A lysine reaches out from a loop of our target, an exonuclease from Thermoprotei, and places a positive charge at one edge of the site. Beyond it lie hydrophobic strands and helices, and then a cluster of acidic residues. Every structure and outcome here comes from a prediction model rather than a measurement, so real binding may differ.

Here is the target: MSVMLYIIVHNVSSVQRLTDIARFILTYTKKQEVPLLVLSRVSGSAAQTGLAEVSKLAYKLGRPILITEGLDDALQIIQPEKSFIVLSQGEQVNNILKELNENNKVALILPGSEAAFSKYEAALATPIKVDELSEENGIVPLIAITIHKIITYIRESRKI

And here is the starting minibinder, 92 residues long: SKKVLRIIKQIIRTMKNMIFSSPDPYEEFAQNTMLSYVEKNAKDLDKEEKEEAIQGLKDLKEFIKGNKDADKENKEFLLEVVDSLIKELEKN

A model of the two together, with the target as the first chain:
């Protein structure tokens, strides 16, 4: 069995952002790569109307979404062997790709907003970054490119 | 504890989203992850919280049974998972 990637998107407050992120992840990735999408600490208009929209999409696609109040709740449920968190400083994403195959259950924690993580939350996992990107490029592009790099590696490592 | 009940309710909601999945080893990873949480933490629910969680699972069970569009094999599989969760909660 190859590595299973649990994607956690933390602290989304915009309906459009939540919908864009969830649609991308649920349609781009396969359940054989990402068995569970976790949305932690969804707030504001995203919580009011966005979660219902995303839940309908997940239902239609037959993909599970777990909604948690906190990042620590998500990690408690997942119990990953290794966790990575995308921050402005950290290990280059390209340098951690081999470590993915050393584990069966890996959590990938992504910001759902600018300054998404408290100091406590940022310390819950190993920090990684993408060289060319920052939150100034937009949260959705940052999420999409990071996931694309990791998923592409997983797909290539499974081919031979 | 209120935290454990809240998380179990989130798990129940997540299971609703799986009704159109097909049973396979990859689906089992997500399901076993959530079942393991309930198994480890059921002892932290008081009587009222446990009854509320069990009722949520019974409501999920009726939701699954009432769906006429989902694959029969997948419905049967999810019902087995729900029954397993109810049994775990009743154990304590």
């Amino acid at each position: 069995m190859s590595v299973m990637l649990y994607i956690i998107v933390h602290n989304v407050s915009s309906v459009q952002r939540l919908t864009d992120i969830a649609r991308f992840i649920l349609t781009y990735t396969k359940k054989q790569e990402v068995p569970l999408l976790v949305l932690s600490r969804v707030s504001g208009s995203a919580a009011q109307t966005g979660l219902a929209e995303v839940s309908k999409l997940a239902y239609k696609l037959g993909r599970p979404i777990l909604i948690t109040e906190g990042l620590d709740d998500a990690l408690q449920i997942i119990q990953p062997e290794k966790s990575f968190i995308v921050l402005s400083q950290g290990e280059q994403v390209n340098n951690i790709l081999k470590e993915l195959n050393e584990n069966n259950k890996v959590a990938l924690i992504l910001p759902g907003s600018e300054a998404a993580f408290s100091k406590y939350e940022a310390a819950l996992a190993t920090p990684i970054k993408v060289d060319e990107l920052s939150e100034e490029n937009g949260i959705v592009p940052l999420i999409a490119i990071t996931i694309h790099k990791i998923i592409t590696y997983i797909r290539e490592s499974r081919k031979i | 504890s209120k935290k454990v009940l809240r998380i179990i309710k989130q798990i129940i909601r997540t299971m609703k989203n799986m009704i159109f999945s097909s049973p396979d080893p990859y689906e089992e990873f997500a399901q076993n992850t959530m079942l393991s949480y309930v198994e480890k933490n059921a002892k932290d629910l008081d009587k009222e919280e446990k009854e509320e969680a069990i009722q949520g699972l019974k409501d999920l069970k009726e939701f699954i049974k009432g769906n006429k569009d989902a694959d029969k094999e997948n419905k049967e599989f999810l019902l087995e998972v729900v029954d397993s969760l109810i049994k775990e909660l009743e154990k304590n």

That lysine is the target's K31, met by the binder's S22, D24 and E27. On the binder's first helix, K3 and R6 face the acidic cluster, which includes target E69 and D73. The following loop rests on target Y59, and the second helix covers target M4, Y6, P35 and I77. Each candidate mutates the best binder so far, the parent, and is compared with it.

We begin with D24L, which is expected to hurt. The aspartate, in the loop after the first helix, forms a salt bridge with target K31. Leucine has no charge to offer and finds no lasting partner. Binder A30 also leaves target P35, and binder T33 loses its hydrogen bond to target Y6, suggesting that the bridge helps seat the second helix.

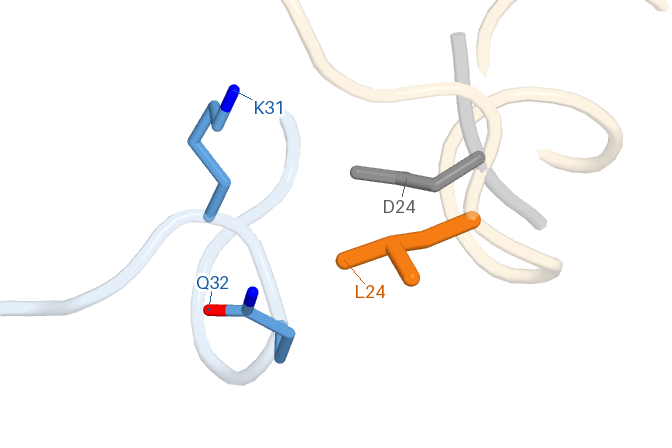
D24L beside target K31 and Q32, with the old side chain in gray, the new in orange and target residues in blue. These views use one predicted model apiece and draw its polar contacts as dashes; only those that persist from model to model count as bonds in the text.

With R6N/K16W, both in the first helix, the modelled interaction gets weaker. Short, neutral asparagine gives up arginine's salt bridges to target E69 and D73, while tryptophan loses lysine's faint contact with target Y59. The lost bridges seem the likelier cause, though the mutations come together.

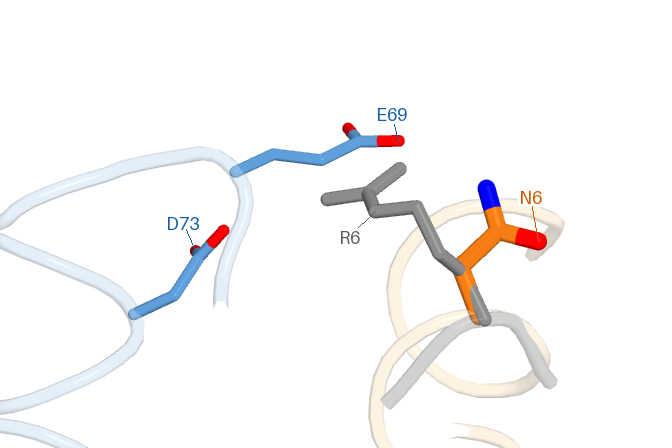
R6N near target E69 and D73.

S22A leaves predicted binding about the same. This loop serine hydrogen-bonds to target K31, which alanine cannot do. The bond seems dispensable, perhaps because binder D24 and E27 already engage the lysine. With a tie, the parent stays.

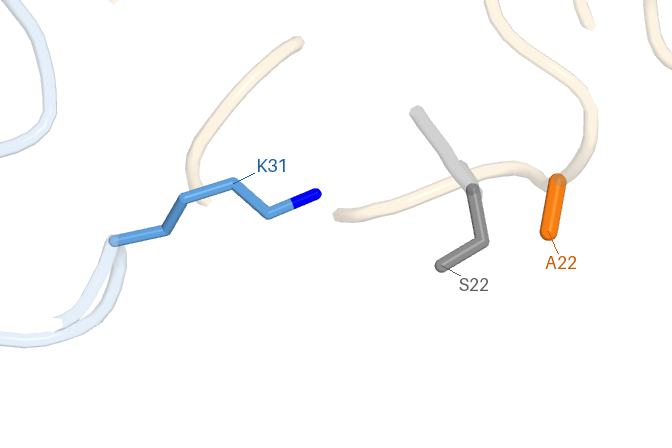
S22A beside target K31.

The P25M candidate is less likely to bind, by the model. Proline, at the start of the second helix, has no stable contact with the target, whereas methionine reaches its K31 and G62. Other contacts appear too, but binder D24 loses its salt bridge and binder M18 leaves target P64. The rearrangement may cost more than it gains.

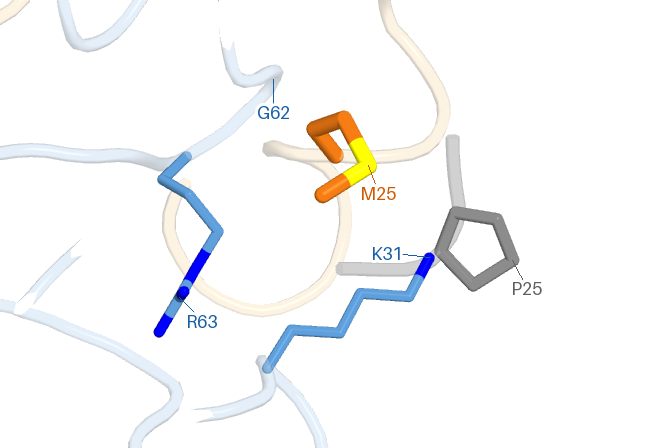
P25M near target K31, G62 and R63, with the old binder laid onto the new pose.

F29R makes little difference to the prediction. On the second helix, phenylalanine lies against target M1 and M4, with a backbone hydrogen bond to target Y6. Arginine keeps only the M4 contact, where its long hydrocarbon stem may stand in for the ring.

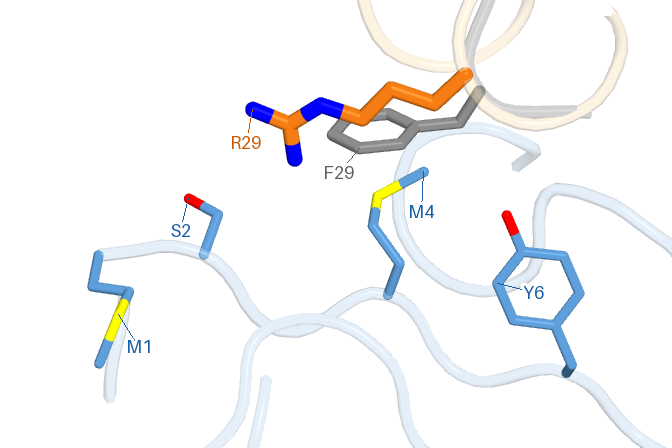
F29R among target M1, S2, M4 and Y6.

Next door, A30L is expected neither to help nor to hurt. Alanine sits against target P35, and the larger leucine meets target L36 and P64 instead, while binder T33 loses its hydrogen bond to target Y6. It looks like an even trade.

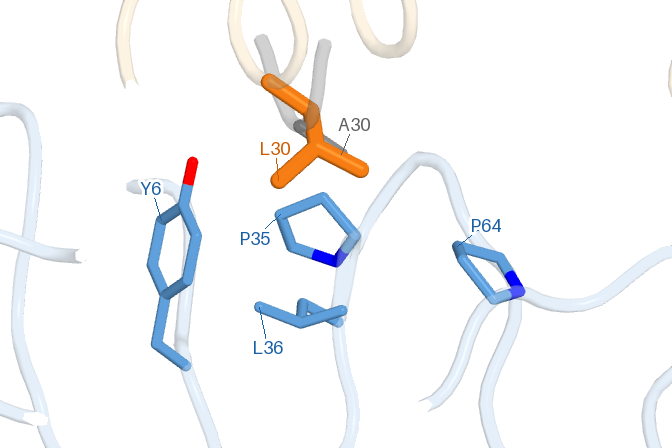
A30L with target Y6, P35, L36 and P64.

For R6K/K40I, the modelled interaction holds steady. Lysine at position 6 still leans on target E69, though without arginine's salt bridges. On the second helix, isoleucine gives up only a glancing contact with target Q79. A positive charge near the acidic cluster may be enough, even without close pairing.

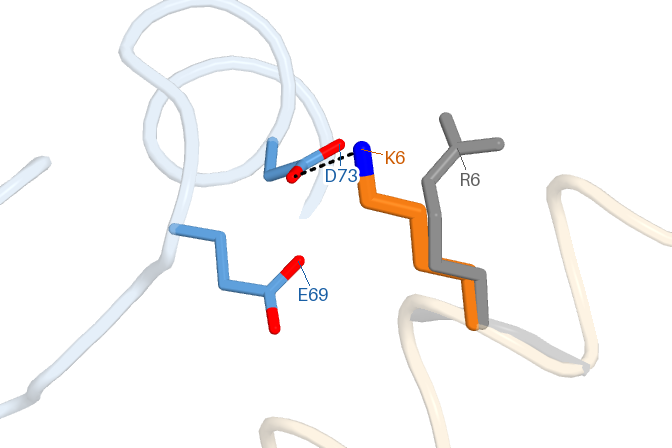
R6K near target E69 and D73, with the old binder superimposed on the new pose.

K3M/S21G weakens the modelled interaction. Methionine trades lysine's salt bridge to target D73 for packing against target D72 and Q76. In the loop, glycine loses serine's hydrogen bond to the backbone of target G62. The binder shifts, gaining some contacts but breaking the bridges from its R6 to target E69 and its D24 to target K31. Either mutation could be responsible.

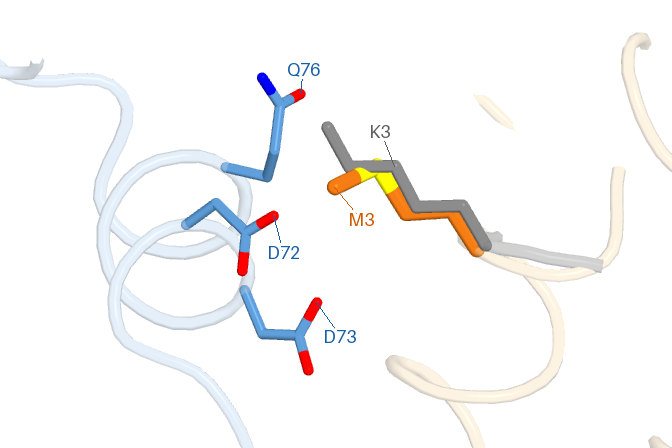
K3M near target D72, D73 and Q76, with the old binder laid onto the new pose.

By the model, M18L/F29T is about as likely to bind as the parent. Leucine, at the end of the first helix, preserves methionine's hydrophobic contact with target P64. Threonine gives up phenylalanine's contacts and settles against target P35, so again position 29 seems not to need a ring.

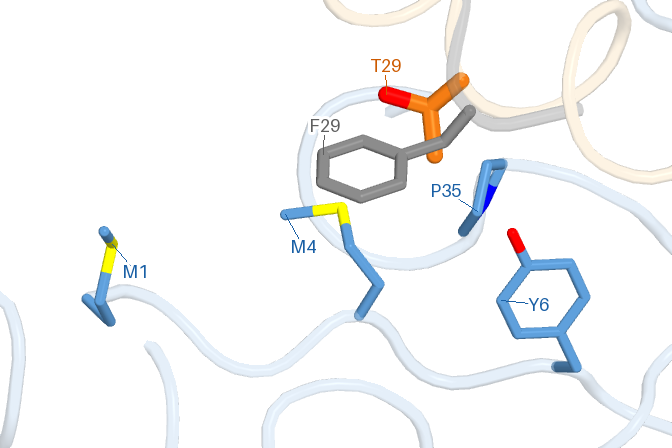
F29T with target M1, M4, Y6 and P35.

P25K/T33M has no clear predicted effect. Lysine at 25, like proline, makes no lasting contact. Methionine at 33, in the second helix, loses threonine's hydrogen bonds to target Y6 and K105 but lies against target Y6, I77 and I78. Hydrophobic packing may make up the difference.

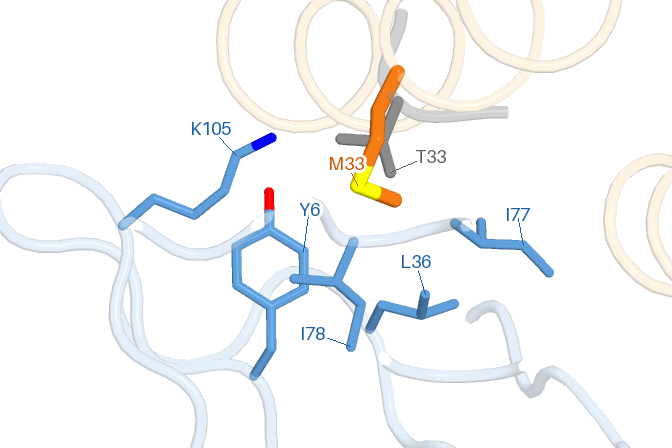
T33M among target Y6, L36, I77, I78 and K105.

Q10A/N17S is expected to help, and becomes the parent. Both mutations shorten side chains on the first helix. Glutamine lies against target I67 and T68, and asparagine against target A58; their replacements only graze the surface. Less bulk may let the helix settle more comfortably, but the contacts show no clear cause, and neither mutation is tested alone.

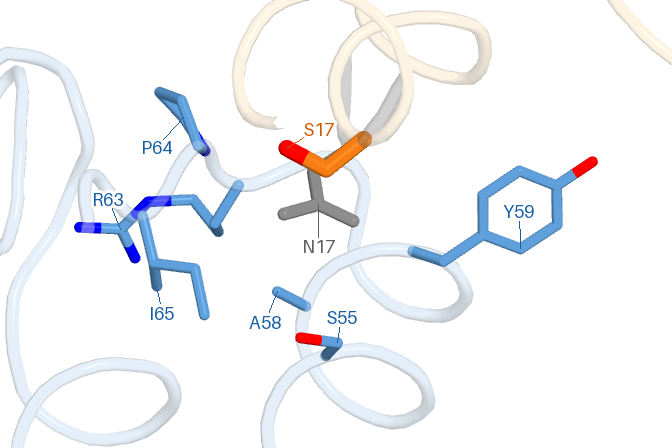
N17S near target A58, Y59, R63, P64 and I65.

Against this new parent, I19P/E88A leaves expected binding unchanged. Proline keeps the loop's contact with target Y59 and adds target G62, and binder I11 now meets target I77. In exchange, binder F20 leaves Y59 and binder S21 loses its hydrogen bond to G62. Position 88, on the fourth helix, engages the target in neither form.

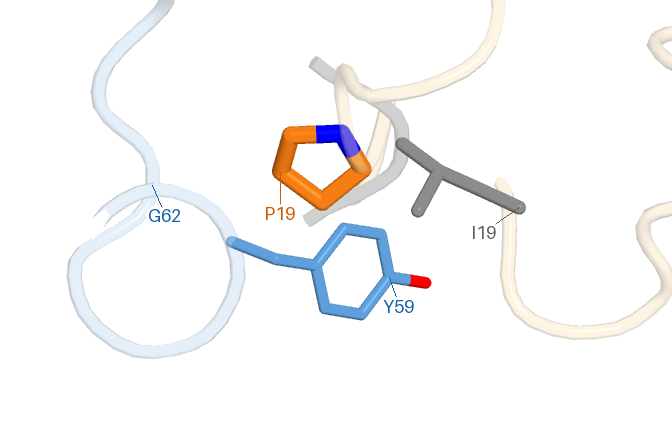
I19P beside target Y59 and G62.

With S22D/E27T, the modelled interaction gets stronger, and both mutations are carried forward. On the second helix, glutamate's salt bridge to target K31 becomes a hydrogen bond from threonine. In the loop, serine's hydrogen bond gives way to an aspartate that only brushes that lysine. Moving the negative charge may suit K31, although the contacts alone would not suggest a gain.

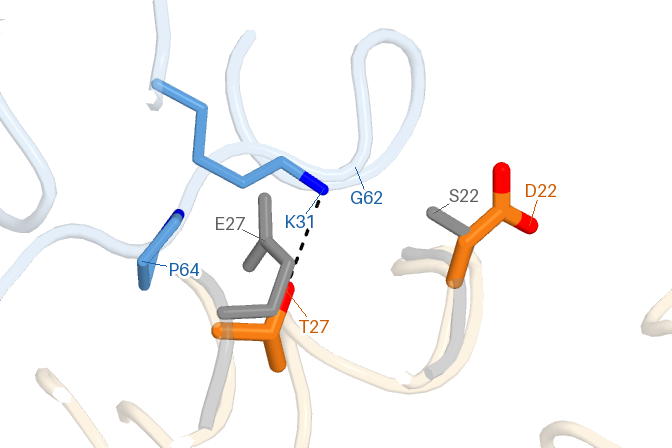
E27T and S22D with target K31, G62 and P64.

A10W/I11M is far less likely to bind, by the model. In the parent, these first-helix residues skim target L66, with A10 also near target I67. After mutation, the model cannot place the binder reliably, so we have no new contacts to read. Crowding by tryptophan is plausible, but methionine may contribute.

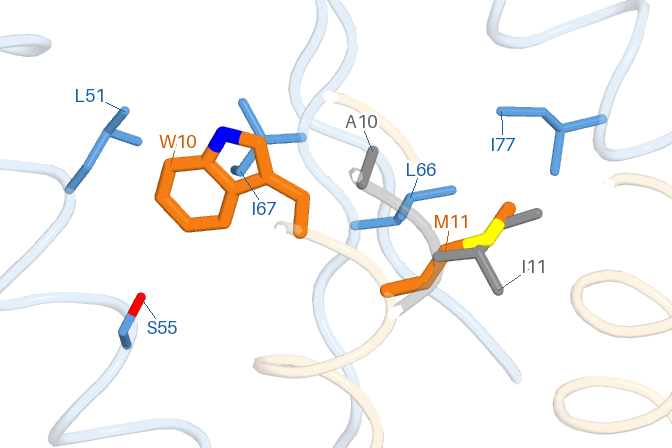
A10W and I11M near target L51, S55, L66, I67 and I77.

R6D/D24G is expected to hurt badly. Position 6 loses its bridges to target E69 and D73 and now presents a like charge, while glycine cannot pair with target K31. Binder D22 picks up a bridge to that lysine, apparently not enough to compensate. Binder T27 loses its hydrogen bond, and binder K3 loses the parent's links to target D72 and Q76.

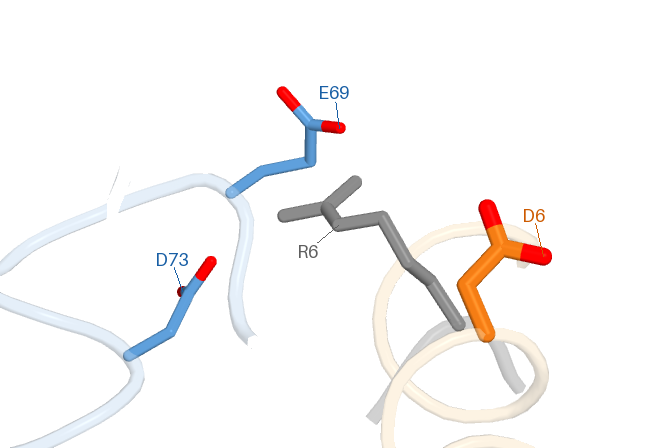
R6D near target E69 and D73.

Under R6F/D24Y, the modelled interaction becomes much weaker. Neither aromatic ring finds a stable partner in place of the salt bridges, and the hydrogen bonds from binder K3 to target Q76 and binder T27 to target K31 disappear. No like charge is introduced here, so losing the complementary charges may be damaging enough.

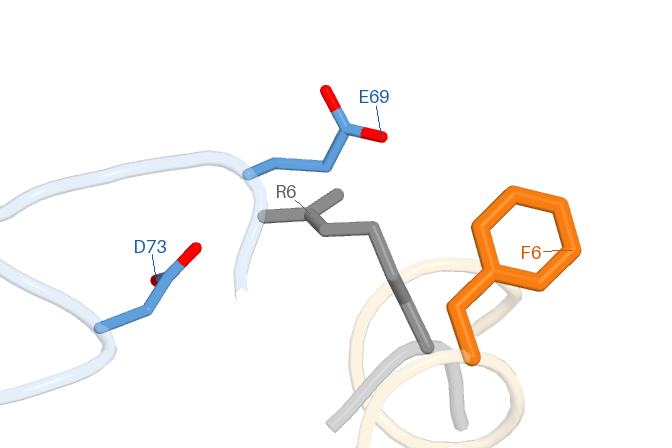
R6F near target E69 and D73.

L60A makes binding more likely, by the model, and is kept. This position is on the third helix, and neither leucine nor alanine holds a contact with the target. A change in how the binder's own helices pack is possible, but the interface contacts do not explain the result.

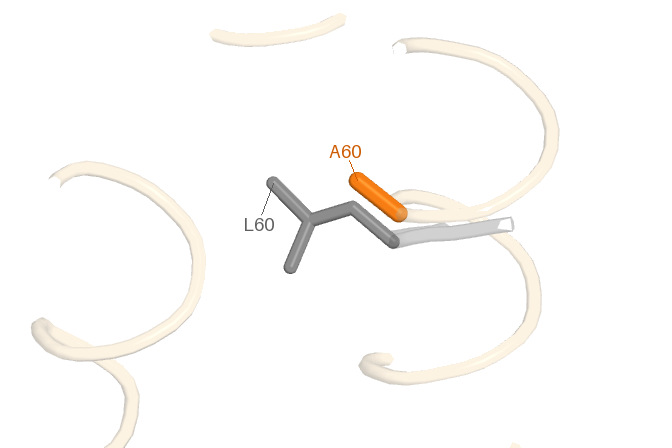
L60A, with no target residue close enough to draw.

The best design overall is therefore Q10A/N17S/S22D/E27T/L60A. It has a confidently predicted interface and, by the model, is far more likely to bind than the start.

Its sequence is: SKKVLRIIKAIIRTMKSMIFSDPDPYTEFAQNTMLSYVEKNAKDLDKEEKEEAIQGLKDAKEFIKGNKDADKENKEFLLEVVDSLIKELEKN

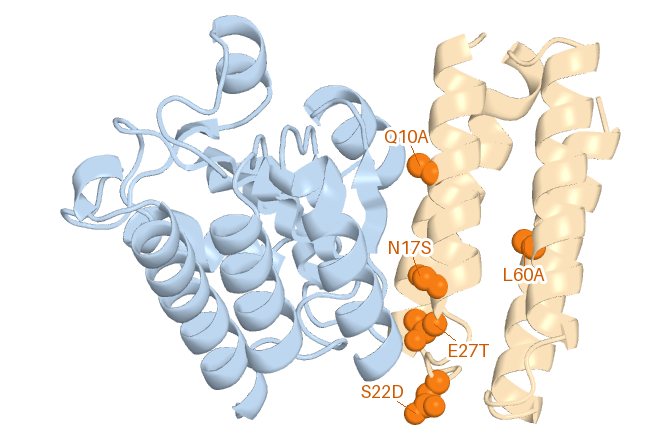
The whole final complex, with the target in pale blue, the binder in pale orange and side chains that differ from the start as orange spheres.

So what does this target want? The predictions favor complementary charges at both edges of the site. Binder K3 and R6 supply positive charge to target E69, D72 and D73, with lysine apparently acceptable at 6. Target K31 is best met by an aspartate at binder position 24, with T27 and D22 close by.

Between these edges, the favored design relies largely on hydrophobic packing: binder I7 and Y37 on target I77, binder M18 on target P64, binder I19 and F20 on target Y59, and binder Y26 on target M4. Small hydroxyl side chains add hydrogen bonds, from binder T14 and S21 to the target's backbone and from binder T33 to target Y6 and K105. Binder positions 29, 30 and 33 tolerate the alternatives tried.

The predictions also favor small residues at binder positions 10 and 17, taken together, and alanine at 60. They argue against added bulk at the 10 and 11 pair, methionine at 25, and giving up K3 and S21 together. Most consistently, they argue against removing the positive charge at 6 and the negative charge at 24.